# Editing a minibinder against an ArpU-like protein

Target, an ArpU-like protein: MRSVAVVTLFPEVDTEKTAKKVKQFLRGDFVRAIRLSGYDLNSLSSPKLSLAPAHGATGNVIERQIIRSLEAKTIVQAVHESIFRCTATSRQILIGIYIEEKPIFQVSRLVQYQHTQFDVMHKRALNEFADRFEYWQGILCVKDPEDLHVYRGNDNE

Starting binder: NDEEESEDNQEALRARMESLMARLKAVARRKAASGDDDDDEDDEEIAELMKELSEVFKKMFKMLA

Backbone model:
């Protein structure tokens, strides 16, 4: 007889699928957010041509591009705060793999975990990131915040 | 001291980043409202604010390492 399962101030998280979704975000939407932040900077750093004249763009188009860049920058800020607040081990793993883009072997040696233990700690870091990212998206008022958690469904189907 | 100083630096960088973003948003809205008059000064201010914001982002990510 199982004693009462913990019910449910917090929904049960599928840690494997959550880690996968976080990894996809850090390699996809986050990279795009960085690019949008820098891409808008490059567009604005051509003062002689200004954004409006080259393509008939109006000031409203330029404003929308700047606002979109700021929205992307806010996402990048939320990622930064989330990583900064992780435990030291999780932070080292996330920085090494997703910010500095080091080979996994090199990060594994840095944190001194063997291959199997590193996979466990990597998954733990990704799940910790999901928790902190939910919080920081709220604090920083990210537009259309993304929940990176994947919750356990009914396991009968 | 190092931990307290690091948290103070993070808060200072966050505050500076928020100030730069608010100023950039304001300039962008002013540029949209004014049309094409004095656009070179606004373009230069936008470029400078974007450059400063990029430097703050670089510092933030250096502090992670």

All structures and changes in binding described here are a computational model's predictions, not experimental observations.

## Around target K73

What does L53Q do in the binder's second helix? The starting design cannot be placed reliably, so the leucine's contacts are unknown.

Result: The mutant scores above the start and becomes the reference. Q53 lies against target K73 and hydrogen-bonds to it, which may help settle the pose.

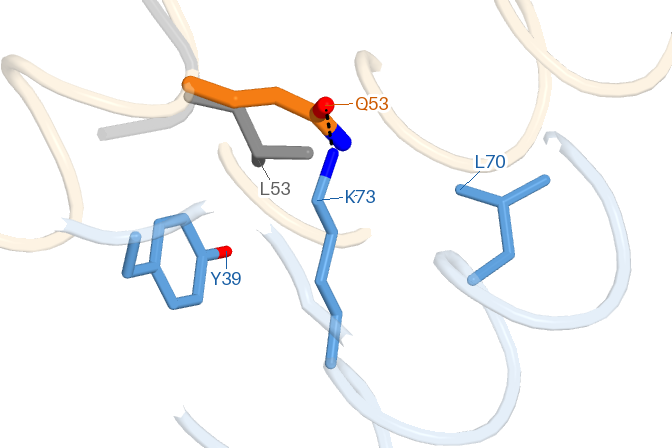
Binder edit L53Q near target Y39, L70 and K73, with the old side chain gray, the new one orange and target residues blue. These views use one predicted model apiece and draw its polar contacts as dashes; the text goes by what most predictions agree on, which may be fewer bonds.

## Around target H80, E81 and F84

How does Q10K+D37E+L64Y fare? Binder Q10 hydrogen-bonds to target H80 and touches F84, while loop residue D37 has no steady partner. Binder L64 nestles among target H80, I83, F84 and I95.

Result: It ranks far lower, with no reliable pose. Tyrosine may crowd the leucine's largely hydrophobic site, but no edit is isolated.

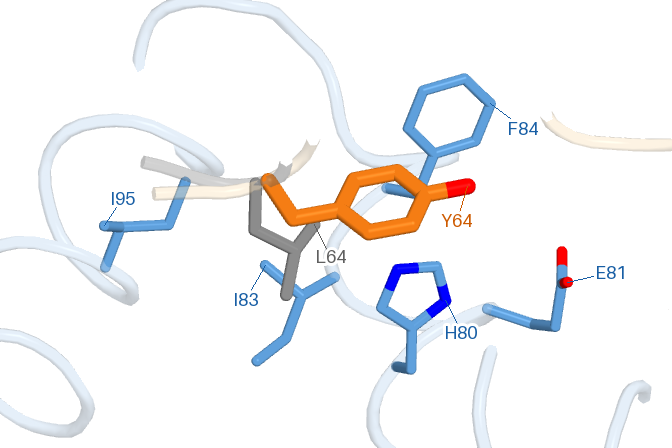
L64Y, overlaid on the earlier pose, near target H80, I83, F84 and I95.

What about E7R+R14H+D37I? Binder E7 touches target F84 and forms a salt bridge with R85, binder R14 rests against target E81, and D37 lacks steady contacts.

Result: By the model, binding is much less likely, and the pose is uncertain. Putting arginine near target R85 while removing one near E81 plausibly spoils the charge matching.

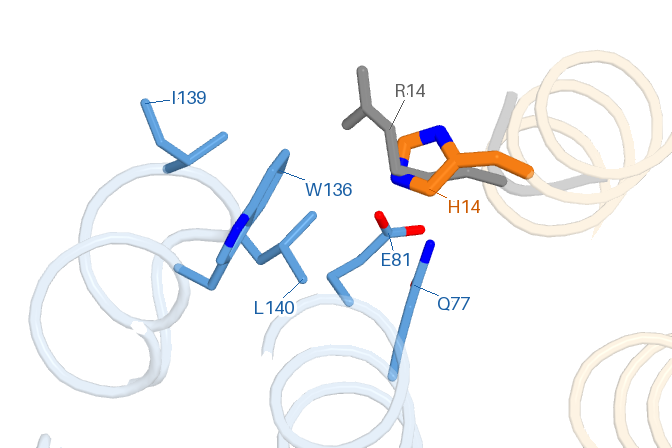
R14H near target Q77, E81 and W136.

## From target I62 to K73

Is K31R tolerated? This lysine in the binder's first helix leans on target I62.

Result: The edit is predicted to be very harmful, leaving no dependable pose. The charge is unchanged, so arginine's broader tip may be responsible.

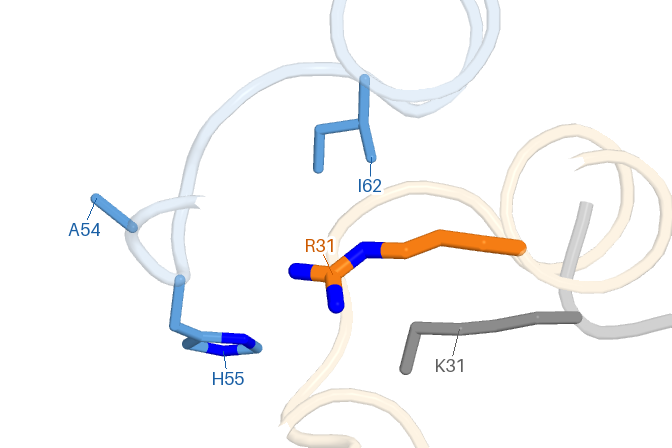
K31R near target A54, H55 and I62.

What follows from M50N+E52Q in the second helix? Binder M50 only grazes target K73, and E52 makes no lasting contact.

Result: This mutant ranks higher and is the new reference. N50 hydrogen-bonds to target K73, while Q52 still has no partner. The amide's bond to the lysine is the likelier explanation, though the edits are not separated.

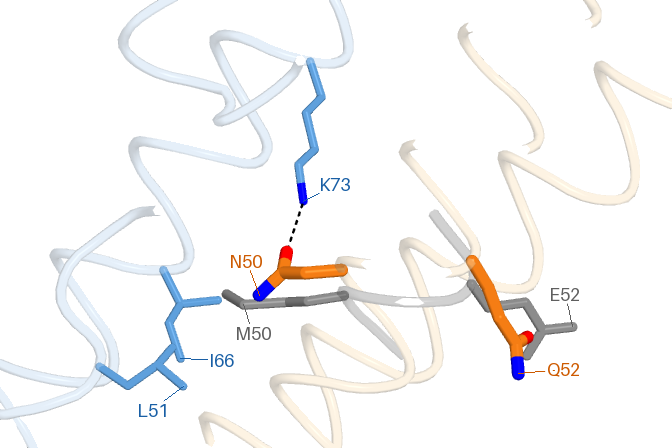
M50N+E52Q near target L51, I66 and K73.

## The hydrophobic surface from target L70 to I99

How does M21R+F61Y+L64V compare? In the first helix, binder M21 lies on target L70 and K73. In the second, F61 meets target F30, V76, H80 and I99, and L64 fills its site while its backbone hydrogen-bonds to target R91.

Result: It scores far below the reference and cannot be placed confidently. A positive charge beside target K73, a hydroxyl among hydrophobic residues and a shorter side chain at 64 could each contribute.

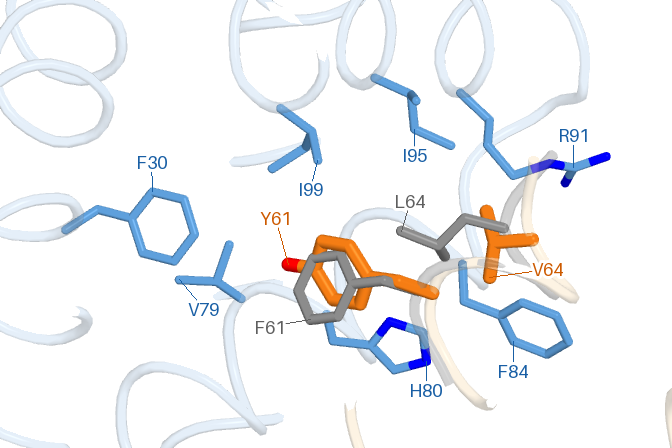
F61Y+L64V near target F30, H80, F84, R91, I95 and I99.

What happens with E7P+L64I? Binder E7 now has no steady contact, and L64 sits as before.

Result: The mutant ranks lower. I64 touches the same four target residues but loses the backbone bond to R91, and P7 contacts nothing consistently. Isoleucine's branching may fit less well, although proline could also matter.

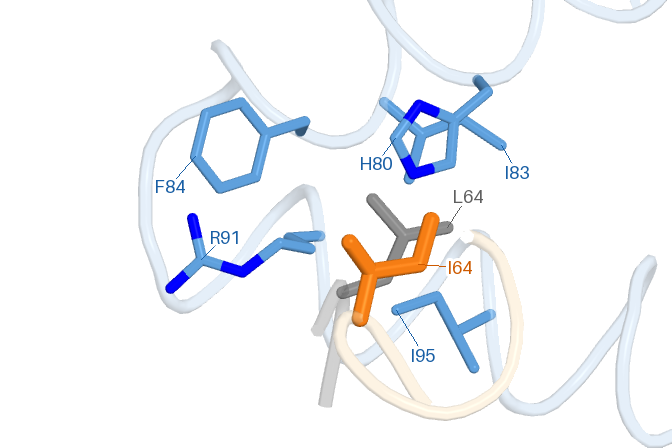
L64I near target H80, I83, F84, R91 and I95.

What is the effect of M21K+N50L+F61A? Binder M21 covers target L70 and K73, N50 bonds to that lysine, and F61 occupies the patch around target V76 and I99.

Result: The combination is predicted to be very harmful, and no clear pose emerges. Leucine cannot supply the amide's bond, alanine probably leaves a gap, and the new lysine may repel target K73.

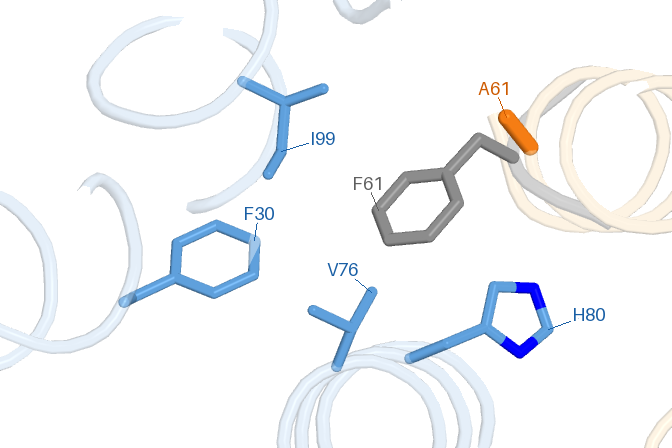
F61A, overlaid on the earlier pose, near target F30, V76, H80 and I99.

Where does E18Q+F57K+L64F stand? Binder E18 brushes target Q77 and L140, F57 rests on target Y39, L41 and V76, and L64 holds its usual site.

Result: It stands far below the reference in score, without a trustworthy pose. Lysine is probably a poor substitute on a hydrophobic patch, and a ring at 64 may be too bulky.

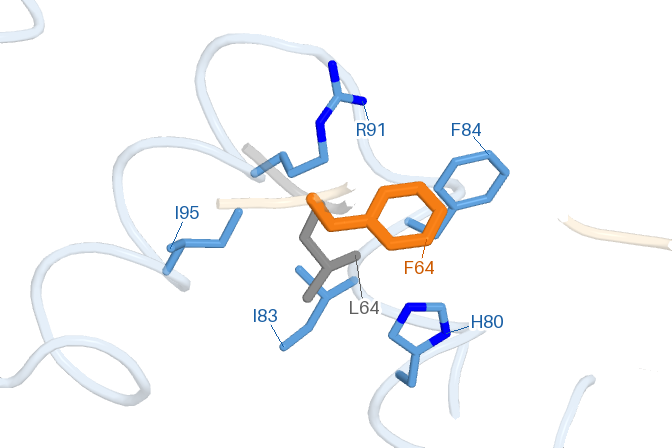
L64F, overlaid on the earlier pose, near target H80, I83, F84 and I95.

What does K25M+A47D change? Binder K25, in the first helix, touches target L70, while A47, in the second, has no regular partner.

Result: By the model, this mutant is less likely to bind. M25 still touches L70 and D47 gains no partner, so the contacts do not explain the decline.

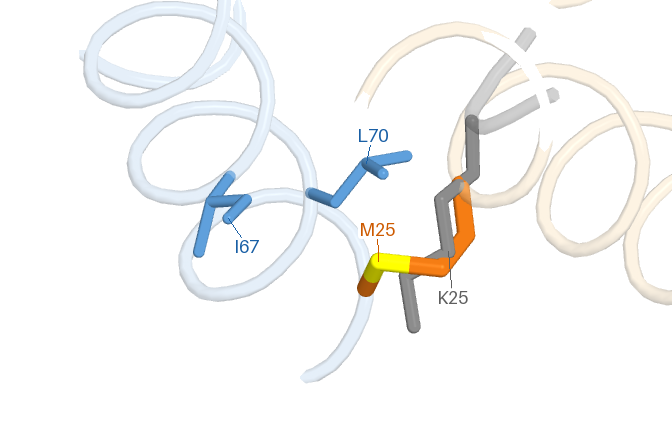
K25M near target I67 and L70.

## Between target K73 and R85

How does Q10D+K51A+M63L perform? Binder Q10 bonds to target H80 and touches F84. K51 and M63, in the binder's second helix, have no steady contacts.

Result: The set is predicted to be helpful and becomes the reference. D10 keeps both contacts and adds a salt bridge to target R85, despite the like-charged E81 nearby. L63 reaches target F84, A51 remains without a partner, and binder M17 and M60 now meet target Q77. Charge pairing and added hydrophobic contact may share the credit.

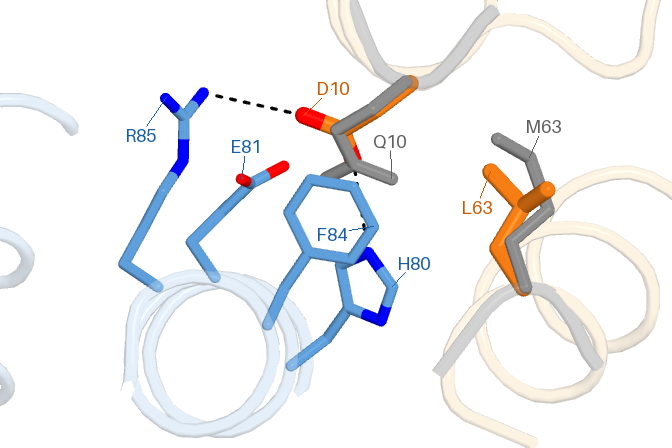
Q10D+M63L near target H80, E81, F84 and R85.

What comes of M21E+I46V+N50G? Binder M21 contacts target L70 and K73, I46 contacts target I66, and N50 bonds to target K73.

Result: The mutant ranks much lower and has no settled pose. Glycine removes the bonding amide and may loosen the helix, while valine offers less surface. Both charges have now fared badly at 21, suggesting a hydrophobic preference, though always alongside other edits.

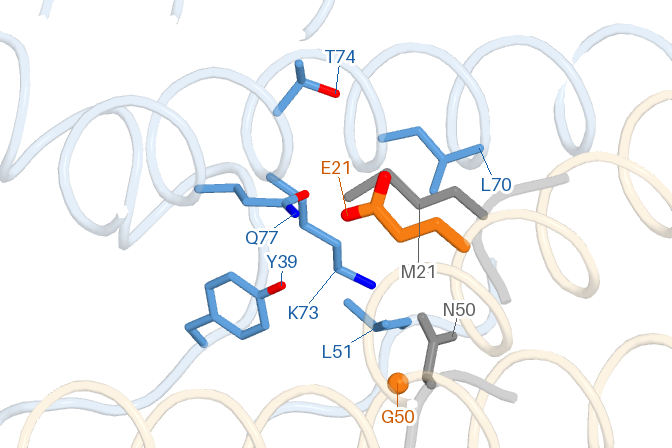
M21E+N50G near target L70, K73 and Q77.

## Beside target I62 and E63

Does R29A matter? This arginine in the binder's first helix makes only glancing contact with target E63.

Result: It scores below the reference. A29 has no steady contact. Farther away, binder D10 loses its bonds to target H80 and R85, and M17 leaves target Q77. A loose attraction between arginine and E63 may have helped position the helix.

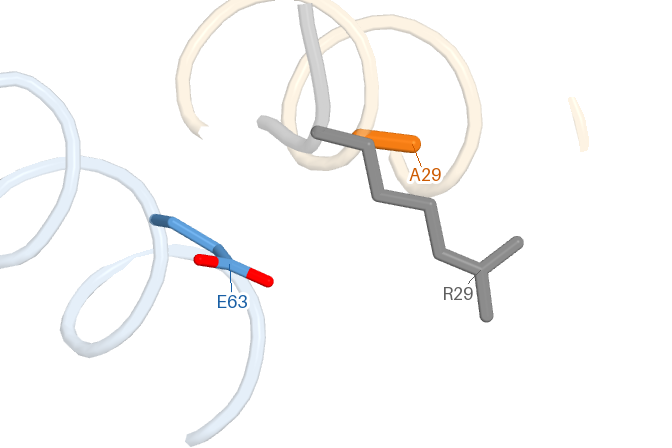
R29A near target E63.

What does K31F do where the binder's lysine meets target I62?

Result: Binding is far less likely, by the model. F31 touches target G59 and I62, and binder D38 also reaches I62, but D10 and M17 lose the same contacts as with R29A. Like arginine, the ring may be too broad here, shifting the helix at the expense of distant contacts.

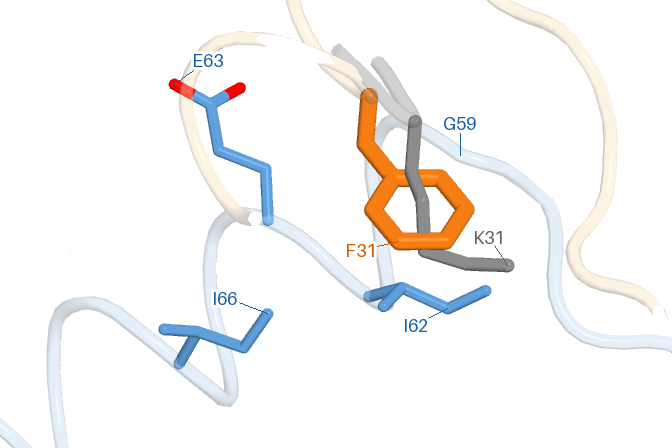
K31F near target G59, I62, E63 and I66.

## Along the second helix, facing target Y39

How does F57E+M60K+F61L compare? Binder F57 lies on target Y39, L41, L44 and V76. M60 touches target Q77 and H80, bonding to H80 through its backbone, and F61 fills the patch around target I99.

Result: It scores far below the reference, with no convincing pose. Adding two charges and removing two rings probably disrupts this hydrophobic face.

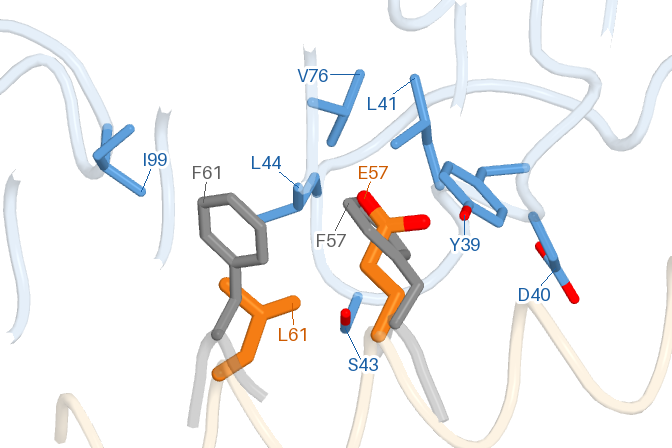
F57E+F61L, overlaid on the earlier pose, near target Y39, L41, L44, V76 and I99.

What about D43M+Q53I+S54N? Binder D43 skims target P53, Q53 touches and bonds to target K73, and S54 just reaches target Y39.

Result: The mutant ranks higher and becomes the reference. M43 sits on target P53, and N54 touches Y39 and hydrogen-bonds to the backbone of target G38. I53 keeps contact with K73 without a hydrogen bond, so that bond appears dispensable.

Binder F57 gains target K73 and Q77 but loses L41, and F61 gains Y39. Binder D10 loses its bond to target H80, and R14 its packing against E81, though a salt bridge links that pair. The added contacts along the second helix plausibly outweigh these losses.

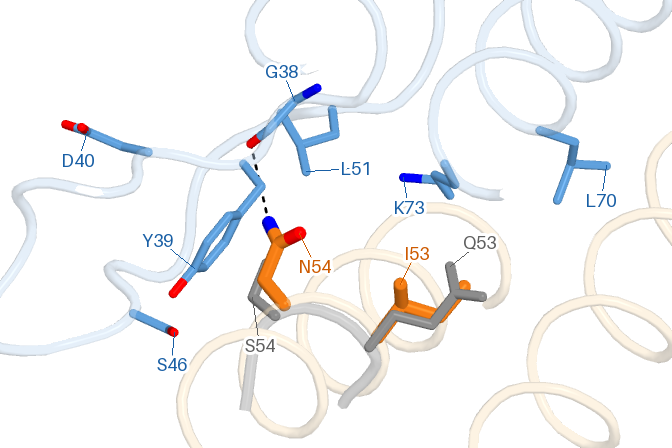
Q53I+S54N near target G38, Y39, L70 and K73.

## What the target favors

The best design carries Q10D+D43M+M50N+K51A+E52Q+L53I+S54N+M63L. It ranks far higher than the start and has a confidently predicted interface.

Final binder: NDEEESEDNDEALRARMESLMARLKAVARRKAASGDDDDDEDMEEIAELNAQINEVFKKMFKLLA

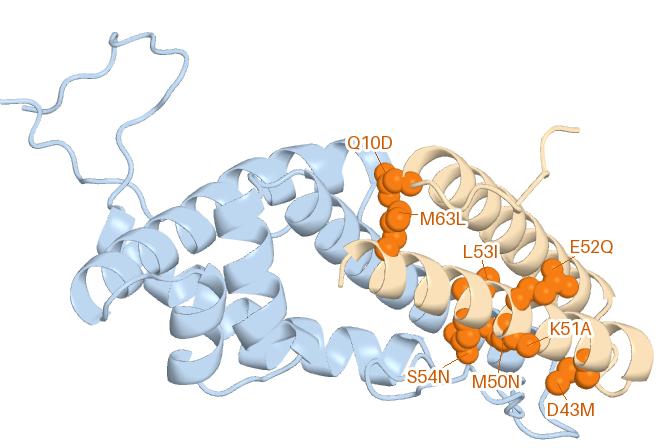
The final complex, with the target pale blue, the binder pale orange and side chains that differ from the start as orange spheres.

The predictions favor a hydrophobic face on the binder's second helix: phenylalanines at 57 and 61 around target Y39 and V76, methionine at 60 by H80, and leucines at 63 and 64 against F84. Binder M21, L24, M43 and I46 extend this contact over target L70, I66 and P53.

They also favor well-placed polar partners: binder N50 for target K73, N54 for the G38 backbone, and D10 and R14 for the oppositely charged R85 and E81.

The single edits argue for keeping binder R29 and K31, and against arginine or phenylalanine at 31. Less directly, the combined edits argue against charges at 21, 57 or 60 and against replacing F61 or L64.